Q: The target is a Knr4/Smi1-like domain-containing protein from Bacteroidota.

Target sequence: MTIEAAIEEIKKFWNDEEELPFGLSDNSAHVERLEKEFGRALPEDLKKYVSSFAPSEDFYFLTAGNPTVMYGIDNLKYVQDGYNYDSSSKSELEDWDKGSFIFADEGADPILINMDAPEHGILRLEHGAGNWDYGDVVADDFAQFLLCSAALHHALSNFEEDGIVDDDNGFCLAKNAAKWYFPKMKKWAGDHYEIWCGVFENN

Starting minibinder: MEEENLKELKEVVEKIFSKKELEEFKPLLEKKIEYFYDIFLFYKERGGDYEFLINAMRRVLKPVYLNYKRYGR

This is the structural model for those sequences.
Amino acid sequence: MTIEAAIEEIKKFWNDEEELPFGLSDNSAHVERLEKEFGRALPEDLKKYVSSFAPSEDFYFLTAGNPTVMYGIDNLKYVQDGYNYDSSSKSELEDWDKGSFIFADEGADPILINMDAPEHGILRLEHGAGNWDYGDVVADDFAQFLLCSAALHHALSNFEEDGIVDDDNGFCLAKNAAKWYFPKMKKWAGDHYEIWCGVFENN
Amino acid sequence: MEEENLKELKEVVEKIFSKKELEEFKPLLEKKIEYFYDIFLFYKERGGDYEFLINAMRRVLKPVYLNYKRYGR
Repeated sequence: MTIEAAIEEIKKFWNDEEELPFGLSDNSAHVERLEKEFGRALPEDLKKYVSSFAPSEDFYFLTAGNPTVMYGIDNLKYVQDGYNYDSSSKSELEDWDKGSFIFADEGADPILINMDAPEHGILRLEHGAGNWDYGDVVADDFAQFLLCSAALHHALSNFEEDGIVDDDNGFCLAKNAAKWYFPKMKKWAGDHYEIWCGVFENN
Repeated sequence: MEEENLKELKEVVEKIFSKKELEEFKPLLEKKIEYFYDIFLFYKERGGDYEFLINAMRRVLKPVYLNYKRYGR
């Protein structure tokens, strides 16, 4: 699935007050800046995302936990304080993989692509694990990540007053949202179904 | 949570939100304070000056506040 196709699929269900911010601007000049800063060509999928789809400002998808912030164009950059750089000491953090490109985070858990192995998909790493060796592959590519993120946001916000029911019966997606979300995610999330649905005990 | 770090987190939160916003956010903020404290410590221990800490915590806290204001959770 291409990013364009994912955006078209999202548009079929997107009913939030904020307009979907992906694909609204041409960021080709920013790609040139990034390639200069990183000292390398960006992988084709990342270059396409940044140049043609990245939002102009930070955009937030609801999740079962903290919202995912999709970084706006000015936050797509080489220096990422707390991840690869310590601004207090003005030095690089040596435990960070220099091939990692952060484009989002979920409660400080960085969401990234490995520029040296972009075929490994979209990763979400654990910030509190004491190193960067822990995390999950959450999507095959940007298209799947956007589609799944938008679907979760929609399920949580557009079916019922409370999208999550957390009681003696467990942590569940609300009934009408579940009827829409789980069948869709069986197709859209593919091998990553557990990442997007497993937290909900009624999946 | 250590008292000194928690006090610093609360000072950062006061830089992000108006007093009116804090009164509205207070029930959820207090309920989730340990979660926000862990994220604050991550950024603080990984470096960053005070301006960075405020900006990083704003990105974490603002969406949670806006969701709470809209949905009550």

A: All the structures and binding effects discussed here are computed predictions, not measurements.

Q: What does A to N at binder position 56 do?

A: The mutant ranks far lower than the starting design. A56, in helix 3, has no steady contact with the target, and the mutant cannot be placed with confidence, so the contacts leave the drop unexplained.

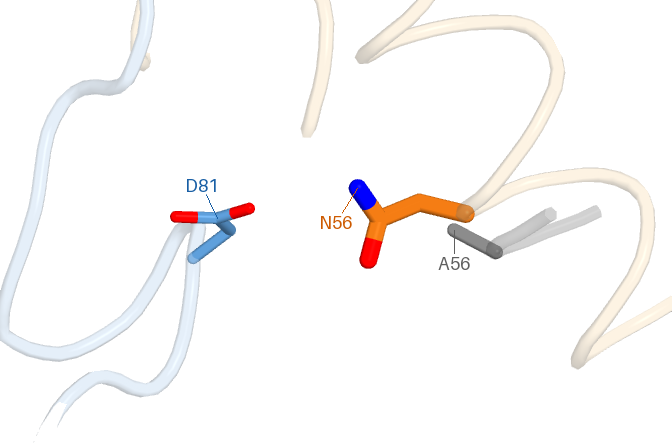
A to N at position 56 near target D81, with the old side chain gray, the new one orange and the target blue. In every panel, a dashed line is a polar contact in that particular model; only those that persist from model to model count as bonds in the text.

Q: What about R to T at position 46?

A: This edit is predicted to destabilize the complex greatly. From helix 2, R46 hydrogen-bonds to the backbone of target G82 and Y83, rests against G82 and L93, and forms a salt bridge with D95. Short, uncharged threonine probably cannot do the same, and no reliable pose emerges.

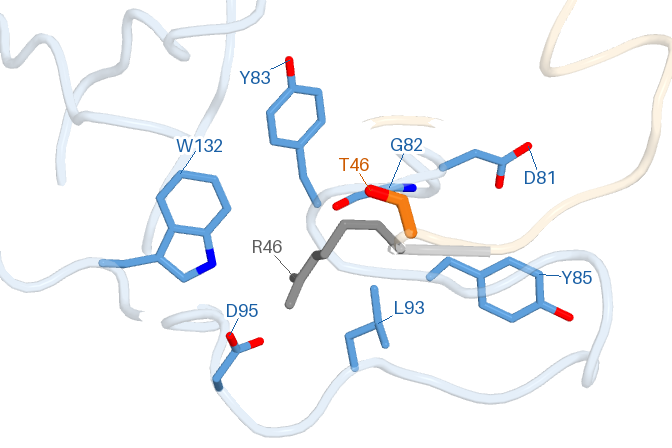
R to T at position 46, overlaid on the earlier pose with target G82, Y83, L93 and D95.

Q: And R to H at position 46 with Y to Q at position 71?

A: The pair ranks far lower, with no dependable placement. It removes both the arginine that reaches target D95 and the helix 3 ring that lies against target S157. Either loss could matter.

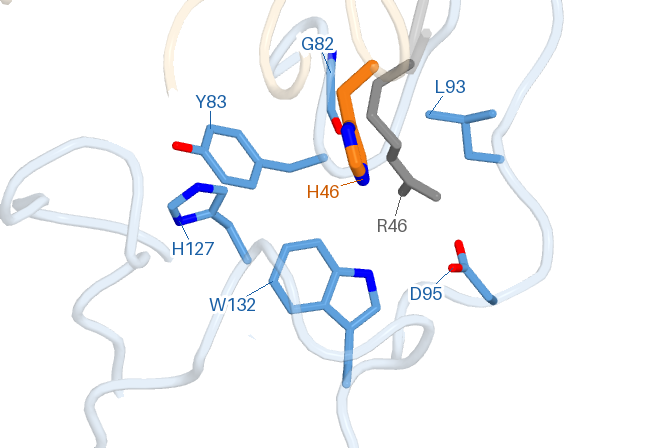
R to H at position 46, overlaid on the earlier pose with target G82, Y83 and D95.

Q: How does D to L at position 49 fare?

A: It ranks far lower. D49, in the loop between helices 2 and 3, hydrogen-bonds through its backbone to target S87. Leucine has the same backbone groups but may favor a different loop shape, though the mutant's pose is too uncertain to tell.

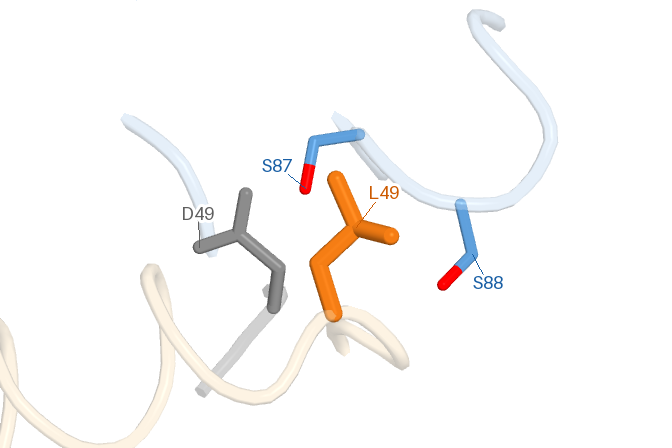
D to L at position 49, beside target S87 and S88.

Q: What happens with R to V at position 46 and F to L at position 52?

A: Strong destabilization is predicted, and no convincing pose appears. Valine lacks the reach and charge to pair with target D95, while leucine replaces a helix 3 ring that sits against target D81. The earlier threonine mutant suggests that losing R46 could be enough, but the leucine's share is unknown.

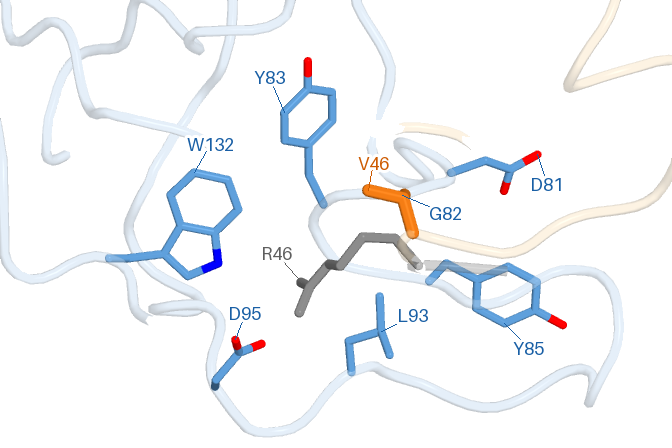
R to V at position 46, overlaid on the earlier pose with target G82, Y83, L93 and D95.

Q: What about G to V at position 47?

A: This mutant ranks far higher and becomes the parent sequence, the design that further edits build on and are compared with. In the binder's loop, G47 only grazes target D86 and S88, whereas valine settles against D81. The added packing, and perhaps a stiffer loop, seem to outweigh a cost elsewhere: binder R59 loses its hydrogen bond to target Y71 and its salt bridge with D105.

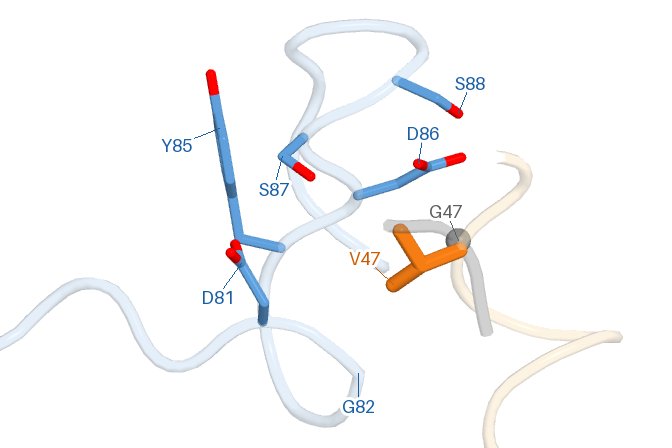
G to V at position 47, with target D81, D86 and S88.

Q: And V to I at position 64?

A: It ranks lower, so V64 stays. In helix 3, valine contacts target P67, and the larger isoleucine reaches N66 as well. The extra contact does not explain the decline, although the added bulk may fit less comfortably.

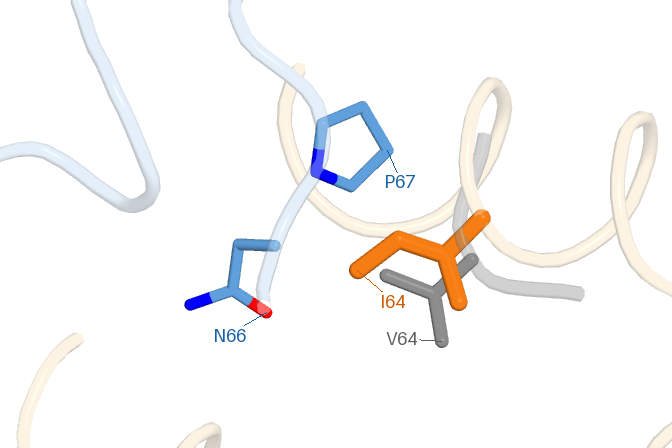
V to I at position 64, next to target N66 and P67.

Q: What does Y to Q at position 35 do?

A: The edit is predicted to stabilize the complex and joins the parent sequence. Y35, in helix 2, lies against target N66 and hydrogen-bonds to it, while glutamine hardly reaches it. Contacts alone do not account for the gain; a smaller, flexible polar side chain may simply be easier to accommodate.

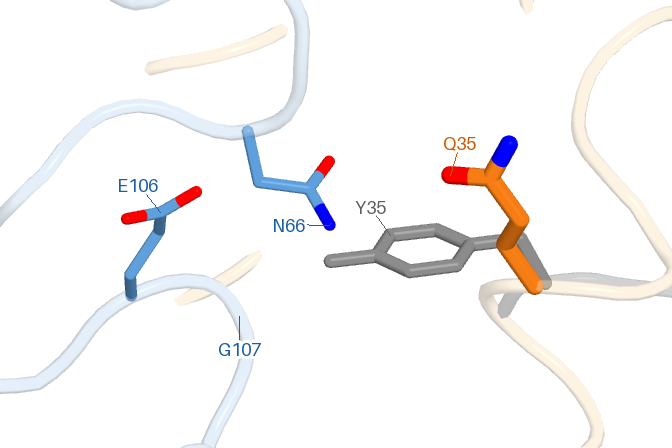
Y to Q at position 35, with target N66, E106 and G107.

Q: How about R to Y at position 46 with D to E at position 49?

A: Together they rank far lower and yield no trustworthy pose. In this parent sequence, D49 only brushes target S88, while R46 still holds the target backbone and D95. Tyrosine's lack of positive charge is a plausible cause, though the edits are not separated.

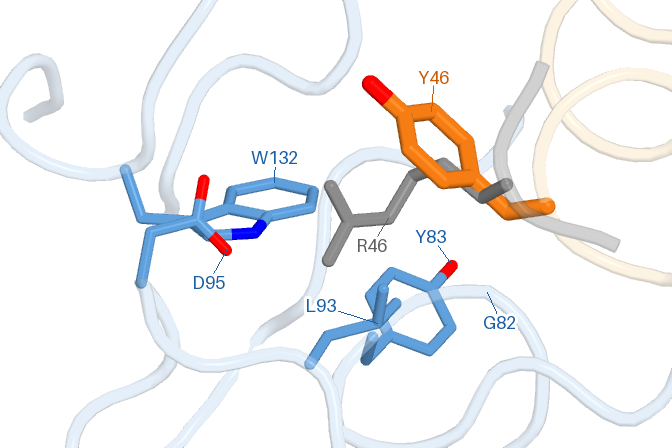
R to Y at position 46, among target G82, Y83, L93 and D95.

Q: And K to R at position 32 with N to Q at position 67?

A: This mutant ranks higher, and both edits enter the parent sequence. In helix 2, K32 scarcely meets target N66, but arginine, with its broad array of donors, hydrogen-bonds to it. In helix 3, glutamine keeps the contact that asparagine makes with target L62, while binder V64 loses its contact with target P67. The new hydrogen bond may help, but neither edit can be credited alone.

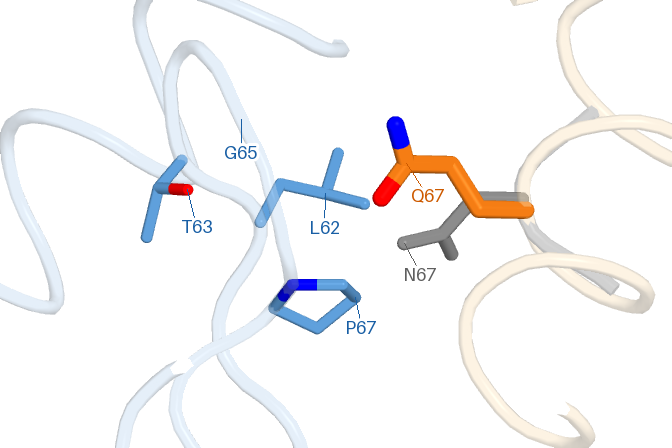
N to Q at position 67, near target L62 and P67.

Q: What happens with V to Y at position 47?

A: It is predicted to destabilize the complex sharply, so V47 remains. Tyrosine keeps valine's contact with target D81, hydrogen-bonds to its backbone and also touches G82. However, binder Y43 loses its packing against target Y83, and binder R46 its packing against target L93. The large ring seems to gain contacts at its neighbors' expense.

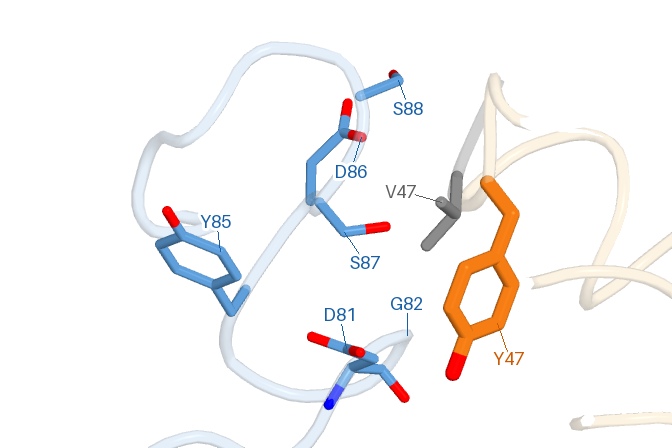
V to Y at position 47, with target D81 and G82.

Q: What about E to N at position 30 with A to N at position 56?

A: The combination ranks lower than the parent sequence. Position 30, in helix 2, has no lasting target contact with either side chain, and position 56 goes from none to a glancing touch on target D81. That explains little, although both mutants carrying N56 rank below their parents.

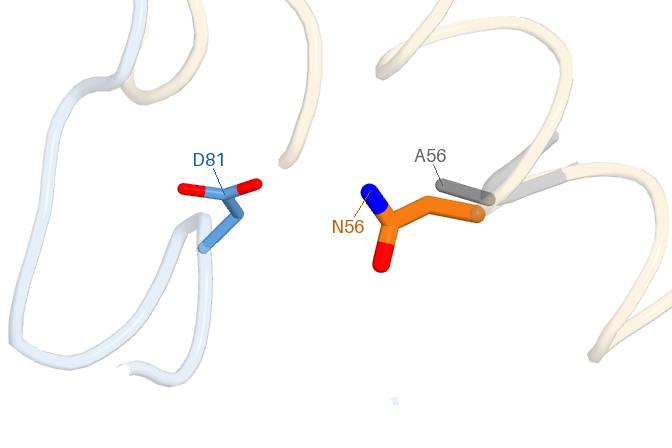
A to N at position 56, beside target D81.

Q: How do Y to I at position 43 and F to R at position 52 fare?

A: They rank far lower, and the binder's placement becomes uncertain. Y43, in helix 2, hydrogen-bonds to target Y83 and nestles against Y83 and A108, while binder F52 meets target D81. Branched isoleucine may replace a flat ring poorly, but the arginine could also contribute.

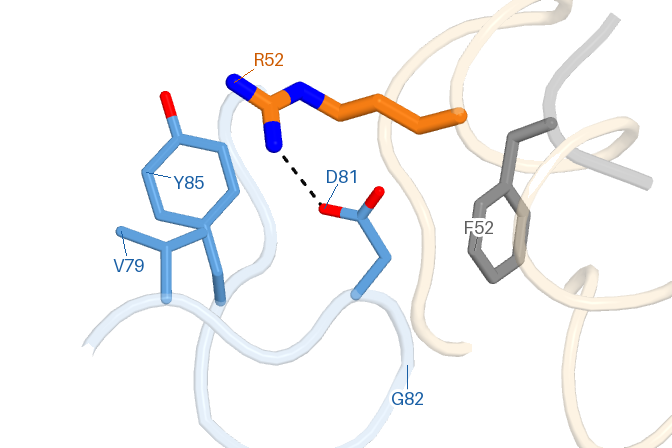
F to R at position 52, with target V79, D81, G82 and Y85.

Q: And Y to F at position 43 with F to K at position 52?

A: The ranking is about the same, and the parent sequence is kept. Phenylalanine gives up the hydrogen bond but preserves the packing against target Y83 and A108. Lysine trades the ring's contact with target D81 for a salt bridge and touches S87, while binder Q67 gains contact with target P67. The ring at position 43 may matter more than its hydroxyl, or a loss and a gain may cancel.

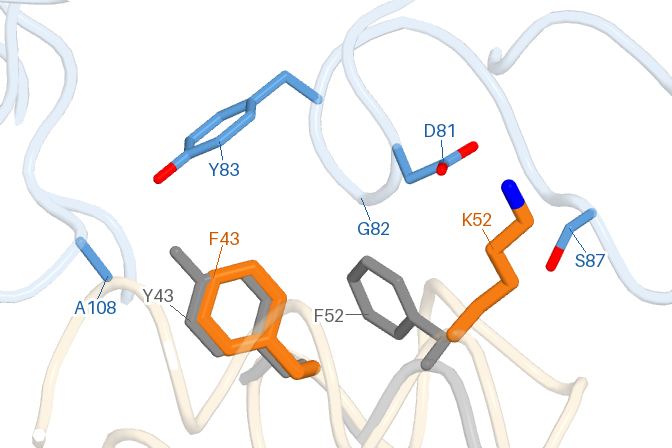
Y to F at position 43 and F to K at position 52, with target D81, Y83, S87 and A108.

Q: What does R to K at position 46 do?

A: Lysine is predicted to destabilize the complex. It retains the salt bridge with target D95 and the packing against G82 and L93, but not the hydrogen bonds to the G82 and Y83 backbone. Binder G48 also loses its backbone hydrogen bond to target S88. Charge and length apparently do only part of the job, with arginine's guanidinium group supplying the rest.

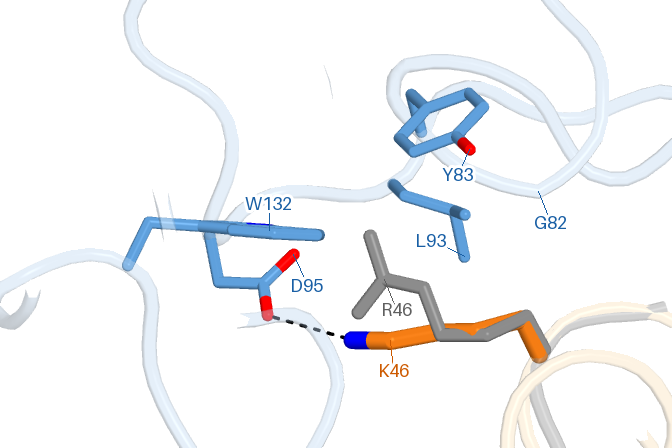
R to K at position 46, among target G82, Y83, L93 and D95.

Q: What about R to E at position 46?

A: That mutant ranks far lower, without a credible pose. Glutamate cannot donate arginine's hydrogen bonds to the target backbone, and its negative charge would probably repel target D95.

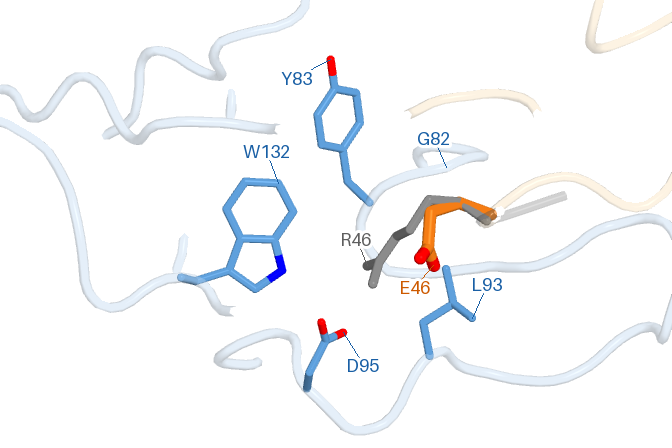
R to E at position 46, overlaid on the earlier pose with target G82, Y83 and D95.

Q: How does F to V at position 52 fare?

A: It ranks roughly level with the parent sequence and is not adopted. Valine rests against target D81 as phenylalanine does, which suggests the ring is dispensable. Elsewhere, binder Q67 gains contact with target P67, and binder G48 loses its backbone hydrogen bond to target S88.

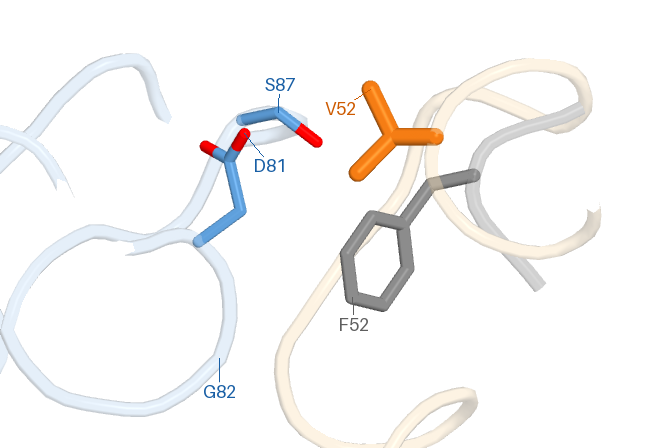
F to V at position 52, near target D81, G82 and S87.

Q: Which design ranks highest overall?

A: The current parent sequence, which ranks far higher than the start and has a confidently predicted interface. It carries K to R at position 32, Y to Q at position 35, G to V at position 47 and N to Q at position 67.

Final sequence: MEEENLKELKEVVEKIFSKKELEEFKPLLEKRIEQFYDIFLFYKERVGDYEFLINAMRRVLKPVYLQYKRYGR

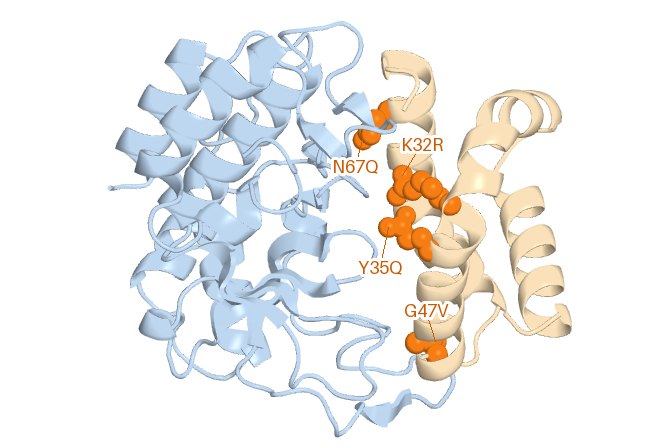
The whole final complex, with the target pale blue, the binder pale orange and the side chains that differ from the start as orange spheres.

Q: What does this target want from a binder?

A: Most clearly, the predictions favor arginine at position 46, joining target D95 to the G82 and Y83 backbone; every mutant replacing it ranks lower, even with lysine. They also favor a compact valine at position 47 against target D81, and probably an aromatic ring at position 43 against target Y83 and A108. Position 52 appears more tolerant, accepting valine, or lysine alongside F43. Near target N66, glutamine is preferred to tyrosine at position 35, and binder R32 and Q67 are favored as a pair.

Other modelled contacts go untested by any isolated edit. In helix 2, binder I39 meets target G107, and binder F42 sits among target Y83, A108, H127 and W132. In helix 3, binder P63 lies against target Y60 and P67, and binder Y71 against target L62 and S157. Positive side chains face acidic patches, binder R59 pairing with target D58 and binder R70 with target D16 and E17, while binder R73 hydrogen-bonds to the backbone of target L156.

The predictions argue against giving up R46, and against glycine or bulky tyrosine at position 47, leucine at 49, asparagine at 56 and isoleucine at 64. They favor side chains that fit without disturbing their neighbors over those that merely touch more of the target.